Client: The target is an HTH LysR-type domain-containing protein from an unclassified Acinetobacter. What chemical problem does its site pose for a nanobody?

Consultant: Its largely helical surface mixes methionines and aromatic rings with charged side chains. A binder has to cover the greasy parts without leaving buried polar groups unpartnered. All structures and outcomes here are computed, and none is measured.

Client: These are the sequences, each numbered sequentially rather than by an antibody scheme.

Target: MDRNLQFLAPLNGINEKRLRYFYTVMMFGSMRKAADILNIEQSAMSRQIQLFESELKINLFKRKGRHIIPTEAAYLVLEYFKENKNRENELFDSLT

Starting nanobody: EVQLVESGGGLVQAGGSLRLSCVASGITLSNDALAWYRQPPGNERDWVATIYGTIIGYADSVKGRFTVSRDNAKNTLYLQMNSLEPEDTATYYCWDITNNIWGQGTLVTVSS

A model of the two together, with the target as the first chain:
Amino acid sequence: MDRNLQFLAPLNGINEKRLRYFYTVMMFGSMRKAADILNIEQSAMSRQIQLFESELKINLFKRKGRHIIPTEAAYLVLEYFKENKNRENELFDSLT
Amino acid sequence: EVQLVESGGGLVQAGGSLRLSCVASGITLSNDALAWYRQPPGNERDWVATIYGTIIGYADSVKGRFTVSRDNAKNTLYLQMNSLEPEDTATYYCWDITNNIWGQGTLVTVSS
Repeated sequence: MDRNLQFLAPLNGINEKRLRYFYTVMMFGSMRKAADILNIEQSAMSRQIQLFESELKINLFKRKGRHIIPTEAAYLVLEYFKENKNRENELFDSLT
Repeated sequence: EVQLVESGGGLVQAGGSLRLSCVASGITLSNDALAWYRQPPGNERDWVATIYGTIIGYADSVKGRFTVSRDNAKNTLYLQMNSLEPEDTATYYCWDITNNIWGQGTLVTVSS
């Protein structure tokens, strides 16, 4: 397959479930709080973030004791999430 | 033009209180996920509190002392800070997470 045509594949190379988990951690600054909100175990949340980082081959968070600190890459992924949700909303508005 | 403007920072003695305000213009905050972060001198930004609908979260270090709230009529996010400690010294930023817009910050200094 021509690699220049890969951008015509589905819009995600990004796992949307893991993106939502990431977004919740950004929102509440805490793996524990995000896990509580999504009704999953904290260990499951941590694993999903680690899998997301491996999938993207970037570090999204630094650990400092019990605290997590977003990296610059995390803020770029957040912009992607916002833009992707806006595009989905525009599509739905056009269909209705 | 869209902007968030923090105010209410200043110098306060340990044990004191301050209320920070974050006023939005050019956007409406009422349905947004909103947060306070703080950046201590020489350190990275650290999460303080988030409000999204009825869901509110606090960092362990501020729970019980800080209260986040919003006034939709005034398009304003608040942070009530009580029982301030020197470790609370930082520049405080409001963040509209939904729109990914940061304010410019307000400095809080807590002296012993």

What does Thr98→Met + Asn99→Leu do in the binder's CDR3?

Consultant: It ranks far worse than the start. Thr98 grazes target Tyr23 and Lys82, while Asn99 has a backbone hydrogen bond with that lysine. The variant has no reliable pose, so which greasy replacement matters is unclear.

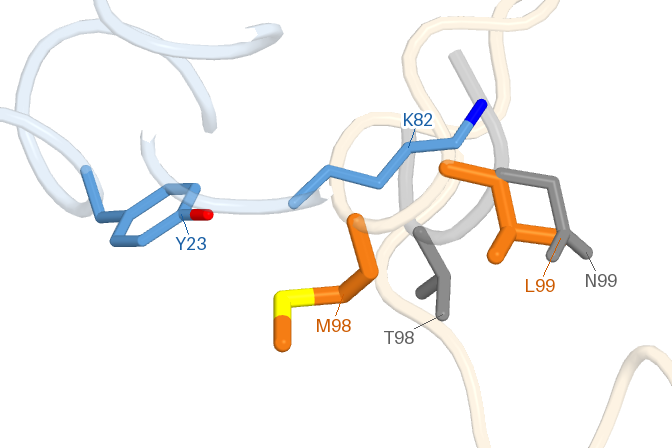
Thr98→Met + Asn99→Leu near target Tyr23 and Lys82, with old side chains gray, new ones orange and target residues blue. Dashes in these pictures mark polar contacts in a single prediction; only those that persist from model to model count as bonds in the text.

Client: What about Asp32→Asn in CDR1 + Tyr52→Leu in CDR2?

Consultant: This pair is predicted to destabilize the complex greatly. Asp32 has no lasting contact, but Tyr52 rests against target Met27. Leucine may cover less than the ring does, though no dependable pose emerges to show it.

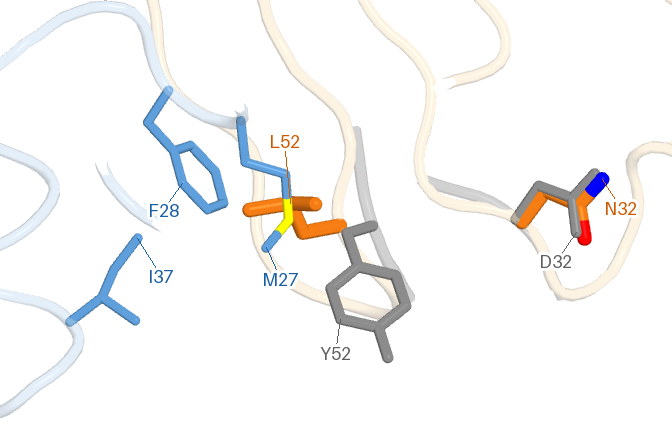
Asp32→Asn + Tyr52→Leu overlaid on the earlier pose, with target Met27, Phe28 and Ile37.

Client: And Ile55→Tyr + Ile56→Tyr in CDR2?

Consultant: Expect a much weaker binder, with no settled placement. In the start, Ile55 meets target Phe28 and Ile37, while Ile56 has no regular partner. Two large rings may be hard to accommodate here.

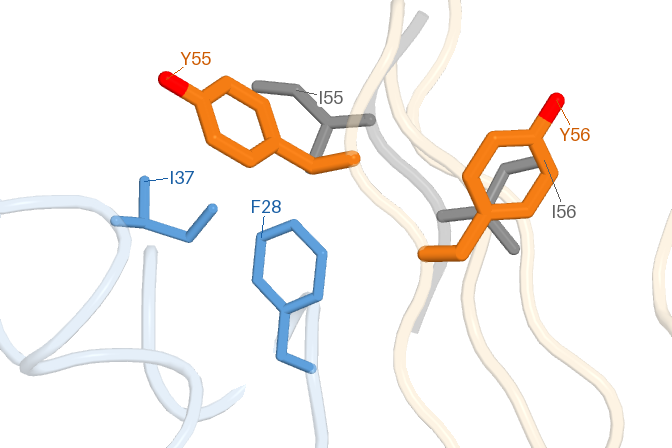
Ile55→Tyr + Ile56→Tyr near target Phe28 and Ile37.

Client: How does Ile97→Arg + Asn99→Lys fare in CDR3?

Consultant: It ranks far worse, and its pose is uncertain. Ile97 lies against target Tyr23 and Met27, so arginine plausibly brings charge into a greasy spot. The new Lys99 might also repel target Lys82.

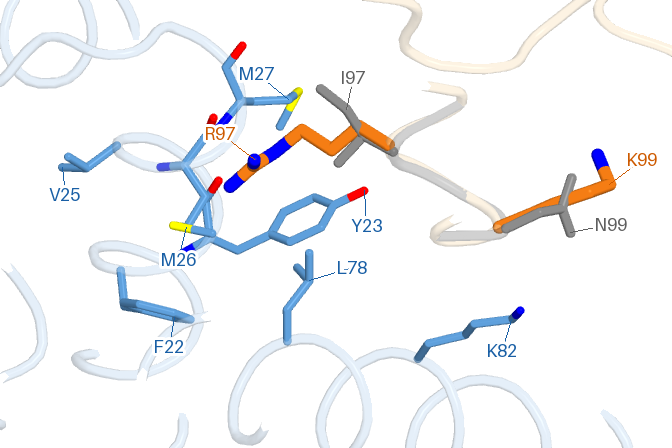
Ile97→Arg + Asn99→Lys overlaid on the earlier pose, with target residues including Tyr23, Met27 and Lys82.

Client: What comes of Ala33→Leu + Asn99→Asp?

Consultant: The design is expected to be a weaker binder. Ala33 in CDR1 already touches target Met27, so leucine may crowd it. Aspartate could in principle attract target Lys82, but there is no trustworthy pose in which to check.

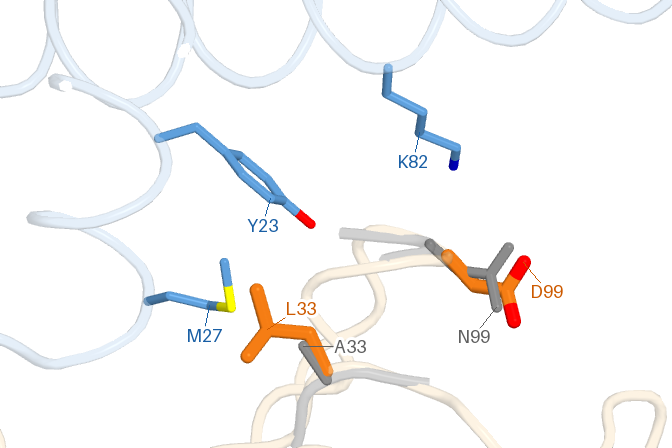
Ala33→Leu + Asn99→Asp overlaid on the earlier pose, with target Tyr23, Met27 and Lys82.

Client: And Thr50→Tyr in CDR2 + Trp95→Val in CDR3?

Consultant: A large destabilization is predicted, leaving no clear pose. Thr50 hydrogen-bonds to the backbone of target Met27 and touches both it and Phe28, while Trp95 covers target Tyr75 and Leu78. Enlarging one contact residue and shrinking the other could each spoil the fit.

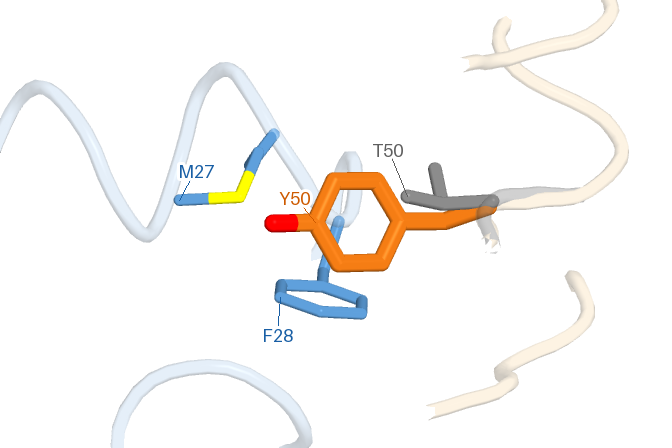
Thr50→Tyr overlaid on the earlier pose, with target Met27 and Phe28.

Client: What does Gly57→Asn + Ile97→Val give?

Consultant: It ranks far worse than the start, which is still the running best. Gly57 in CDR2 only brushes target Phe28 and Lys33, and valine trims one carbon from the side chain facing target Tyr23 and Met27. With no credible new pose, the contacts don't explain the drop.

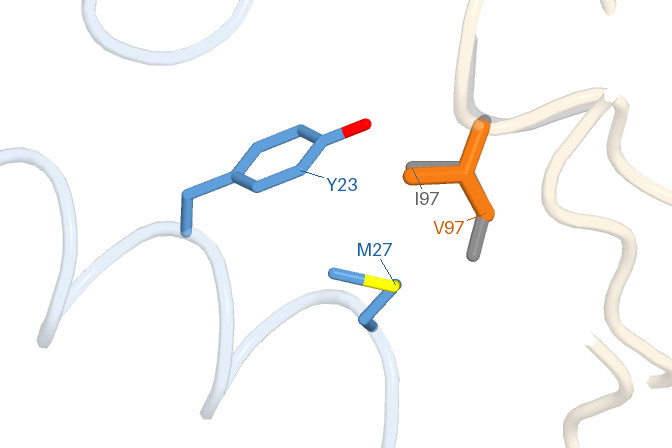
Ile97→Val overlaid on the earlier pose, with target Tyr23 and Met27.

Client: How about Tyr58→Asp + Ile97→Val?

Consultant: This design ranks better, and both substitutions enter the running best. Val97 keeps isoleucine's contacts with target Tyr23 and Met27. Position 58 in CDR2 has no steady contact before or after, so the gain is unexplained. Since valine is tolerated here, Asn57 may be the previous design's problem, unless Asp58 is compensating.

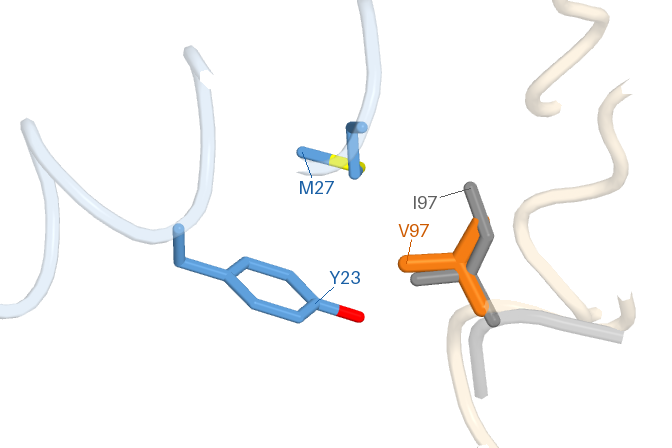
Ile97→Val beside target Tyr23 and Met27.

Client: On that background, what about Thr50→Phe + Ile55→Leu?

Consultant: The pair is predicted to destabilize the complex severely, and no firm pose remains. Phenylalanine lacks the hydroxyl that probably links Thr50 to the backbone of target Met27. Leucine also reshapes the side chain facing target Phe28 and Ile37.

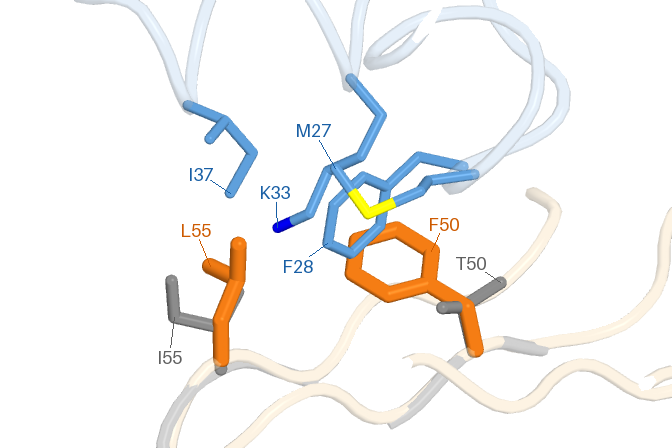
Thr50→Phe + Ile55→Leu overlaid on the earlier pose, with target Met27, Phe28, Lys33 and Ile37.

Client: And Thr98→Lys + Asn100→Ala in CDR3?

Consultant: That is expected to be a far weaker binder, without a defined pose. Asn100 touches target Leu78 and hydrogen-bonds to target Glu79, and alanine offers little reach and no polar group. Lys98 may also sit uncomfortably near target Lys82.

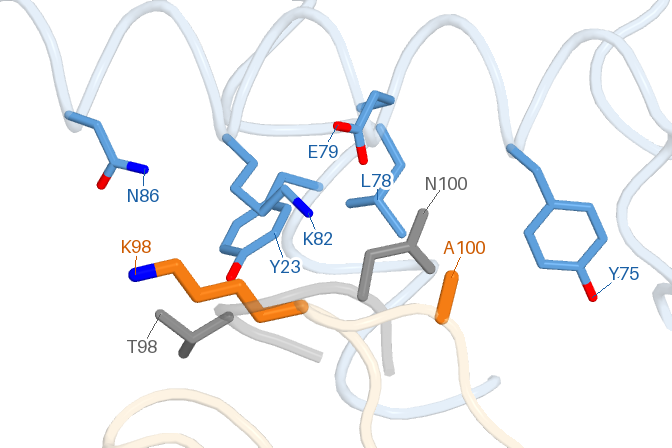
Thr98→Lys + Asn100→Ala near target Tyr23, Leu78, Glu79 and Lys82.

Client: What happens with Val97→Leu + Thr98→Val?

Consultant: It ranks worse than the running best. Leu97 keeps target Met27 but loses Tyr23, and Val98 gives up threonine's faint contacts. Elsewhere, binder Asp46 and Tyr52 gain target Ile69 and Phe28 respectively, while binder Trp47 and Asn100 lose target Ser30 and Leu78. Position 97 may prefer branching next to the backbone, as in valine and isoleucine.

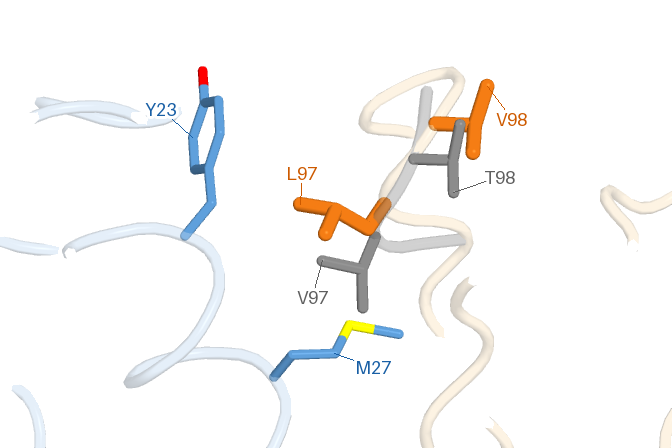
Val97→Leu + Thr98→Val with target Tyr23 and Met27, the old binder overlaid on the new pose.

Client: And Thr50→Glu + Ile55→Phe?

Consultant: The complex is predicted to be strongly destabilized, and the binder's placement is unresolved. Charged glutamate normally cannot donate a hydrogen bond to the backbone of target Met27. Phenylalanine may meanwhile overfill isoleucine's place beside target Phe28 and Ile37.

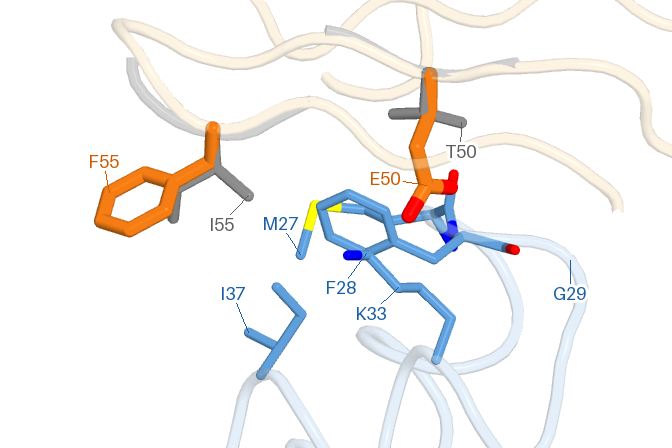
Thr50→Glu + Ile55→Phe overlaid on the earlier pose, with target residues including Met27, Phe28 and Ile37.

Client: What about Ala35→Leu in CDR1 + Tyr52→Glu?

Consultant: This ranks far worse and yields no convincing pose. Ala35 just reaches target Met27, and Tyr52 leans on it. Added bulk at one position or a charge replacing the ring at the other could disturb that nonpolar contact.

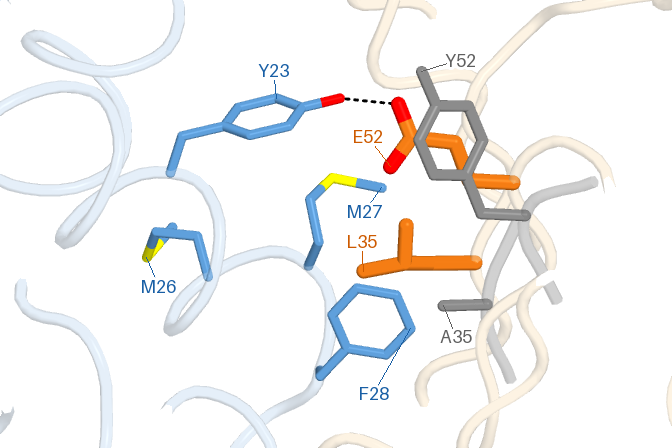
Ala35→Leu + Tyr52→Glu near target Tyr23, Met26, Met27 and Phe28.

Client: How does Thr50→Leu + Asn99→Arg do?

Consultant: It is expected to be a much weaker binder, again with no reliable pose. Arg99 brings positive charge near target Lys82, and Leu50 has no hydroxyl for the backbone of target Met27. Every Thr50 replacement so far is larger and fares badly, suggesting a tight polar niche, although each comes with another substitution.

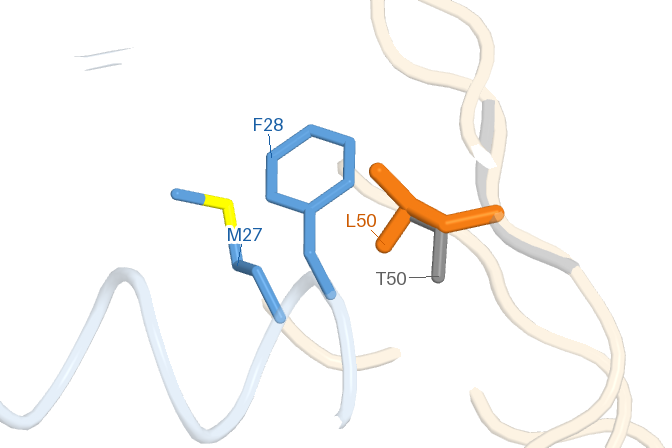
Thr50→Leu overlaid on the earlier pose, with target Met27 and Phe28.

Client: And Asn99→Tyr + Asn100→Leu?

Consultant: These are predicted to stabilize the complex, and both join the running best. Tyr99 retains the backbone hydrogen bond with target Lys82. Leu100 gives up the hydrogen bond to target Glu79 but nestles against Leu78, Glu79 and Lys82, plausibly using their hydrocarbon portions.

In the binder's framework, Glu44 now touches target Lys62, and Arg45 gains a salt bridge to target Glu72 and contact with Tyr75. Binder Trp47 loses target Ser30. Neither substitution can take sole credit.

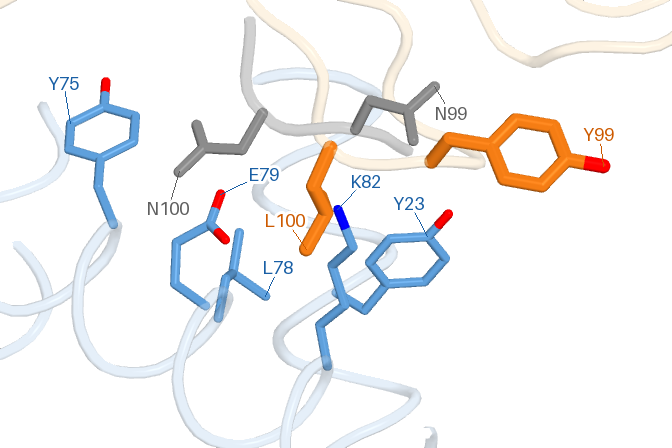
Asn99→Tyr + Asn100→Leu near target Tyr23, Tyr75, Leu78, Glu79 and Lys82.

Client: What does Gly57→Tyr + Tyr99→Asn do?

Consultant: It ranks better again and becomes the running best. Gly57 has no steady contact in the preceding design, whereas Tyr57 lies against target Phe28 and Lys33. A ring suits both an aromatic neighbor and a lysine's carbon chain, and its fit argues against size as the trouble with Asn57. The restored Asn99 makes no lasting contact, so Tyr99 appears dispensable here.

Binder Tyr52 shifts from target Met27 to Phe28, and binder Thr50 stops pressing against Met27. Binder Tyr37 gains packing with target Met26, while binder Arg45 trades its salt bridge for a backbone hydrogen bond with target Tyr75.

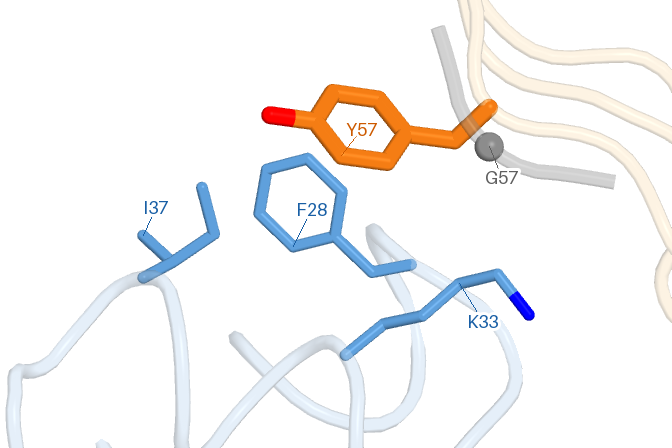
Gly57→Tyr beside target Phe28, Lys33 and Ile37.

Client: Which design is best overall?

Consultant: That last one, which ranks far better than the start and has a confidently predicted interface. It carries Gly57→Tyr + Tyr58→Asp + Ile97→Val + Asn100→Leu.

Final nanobody: EVQLVESGGGLVQAGGSLRLSCVASGITLSNDALAWYRQPPGNERDWVATIYGTIIYDADSVKGRFTVSRDNAKNTLYLQMNSLEPEDTATYYCWDVTNLIWGQGTLVTVSS

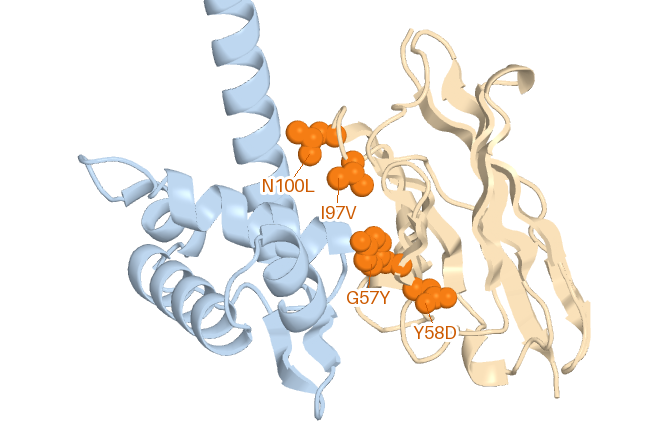
The final complex, with the target pale blue, the binder pale orange and side chains that differ from the start as orange spheres.

Client: So what does this target want from a binder?

Consultant: The predictions favor close nonpolar cover of target Tyr23, Met26, Met27 and Phe28. On the binder, that means compact Ala33 and Val97 against Met27, Trp95 across Tyr23, Met26 and Leu78, and the rings of Trp47, Tyr52 and Tyr57 around Phe28. Binder Leu100 extends the cover to target Phe81 and Lys82.

They also favor keeping the polar anchors: binder Tyr37 and Thr50 bond to the backbone of target Met26 and Met27, and binder Glu44 and Asp46 pair with target Lys62 and His67. They disfavor designs with larger residues at binder positions 33, 35 and 50, rings at 55, charges at 50, 52 and 97, or added positive charge near target Lys82. All these substitutions come in pairs, so each individual preference remains an inference.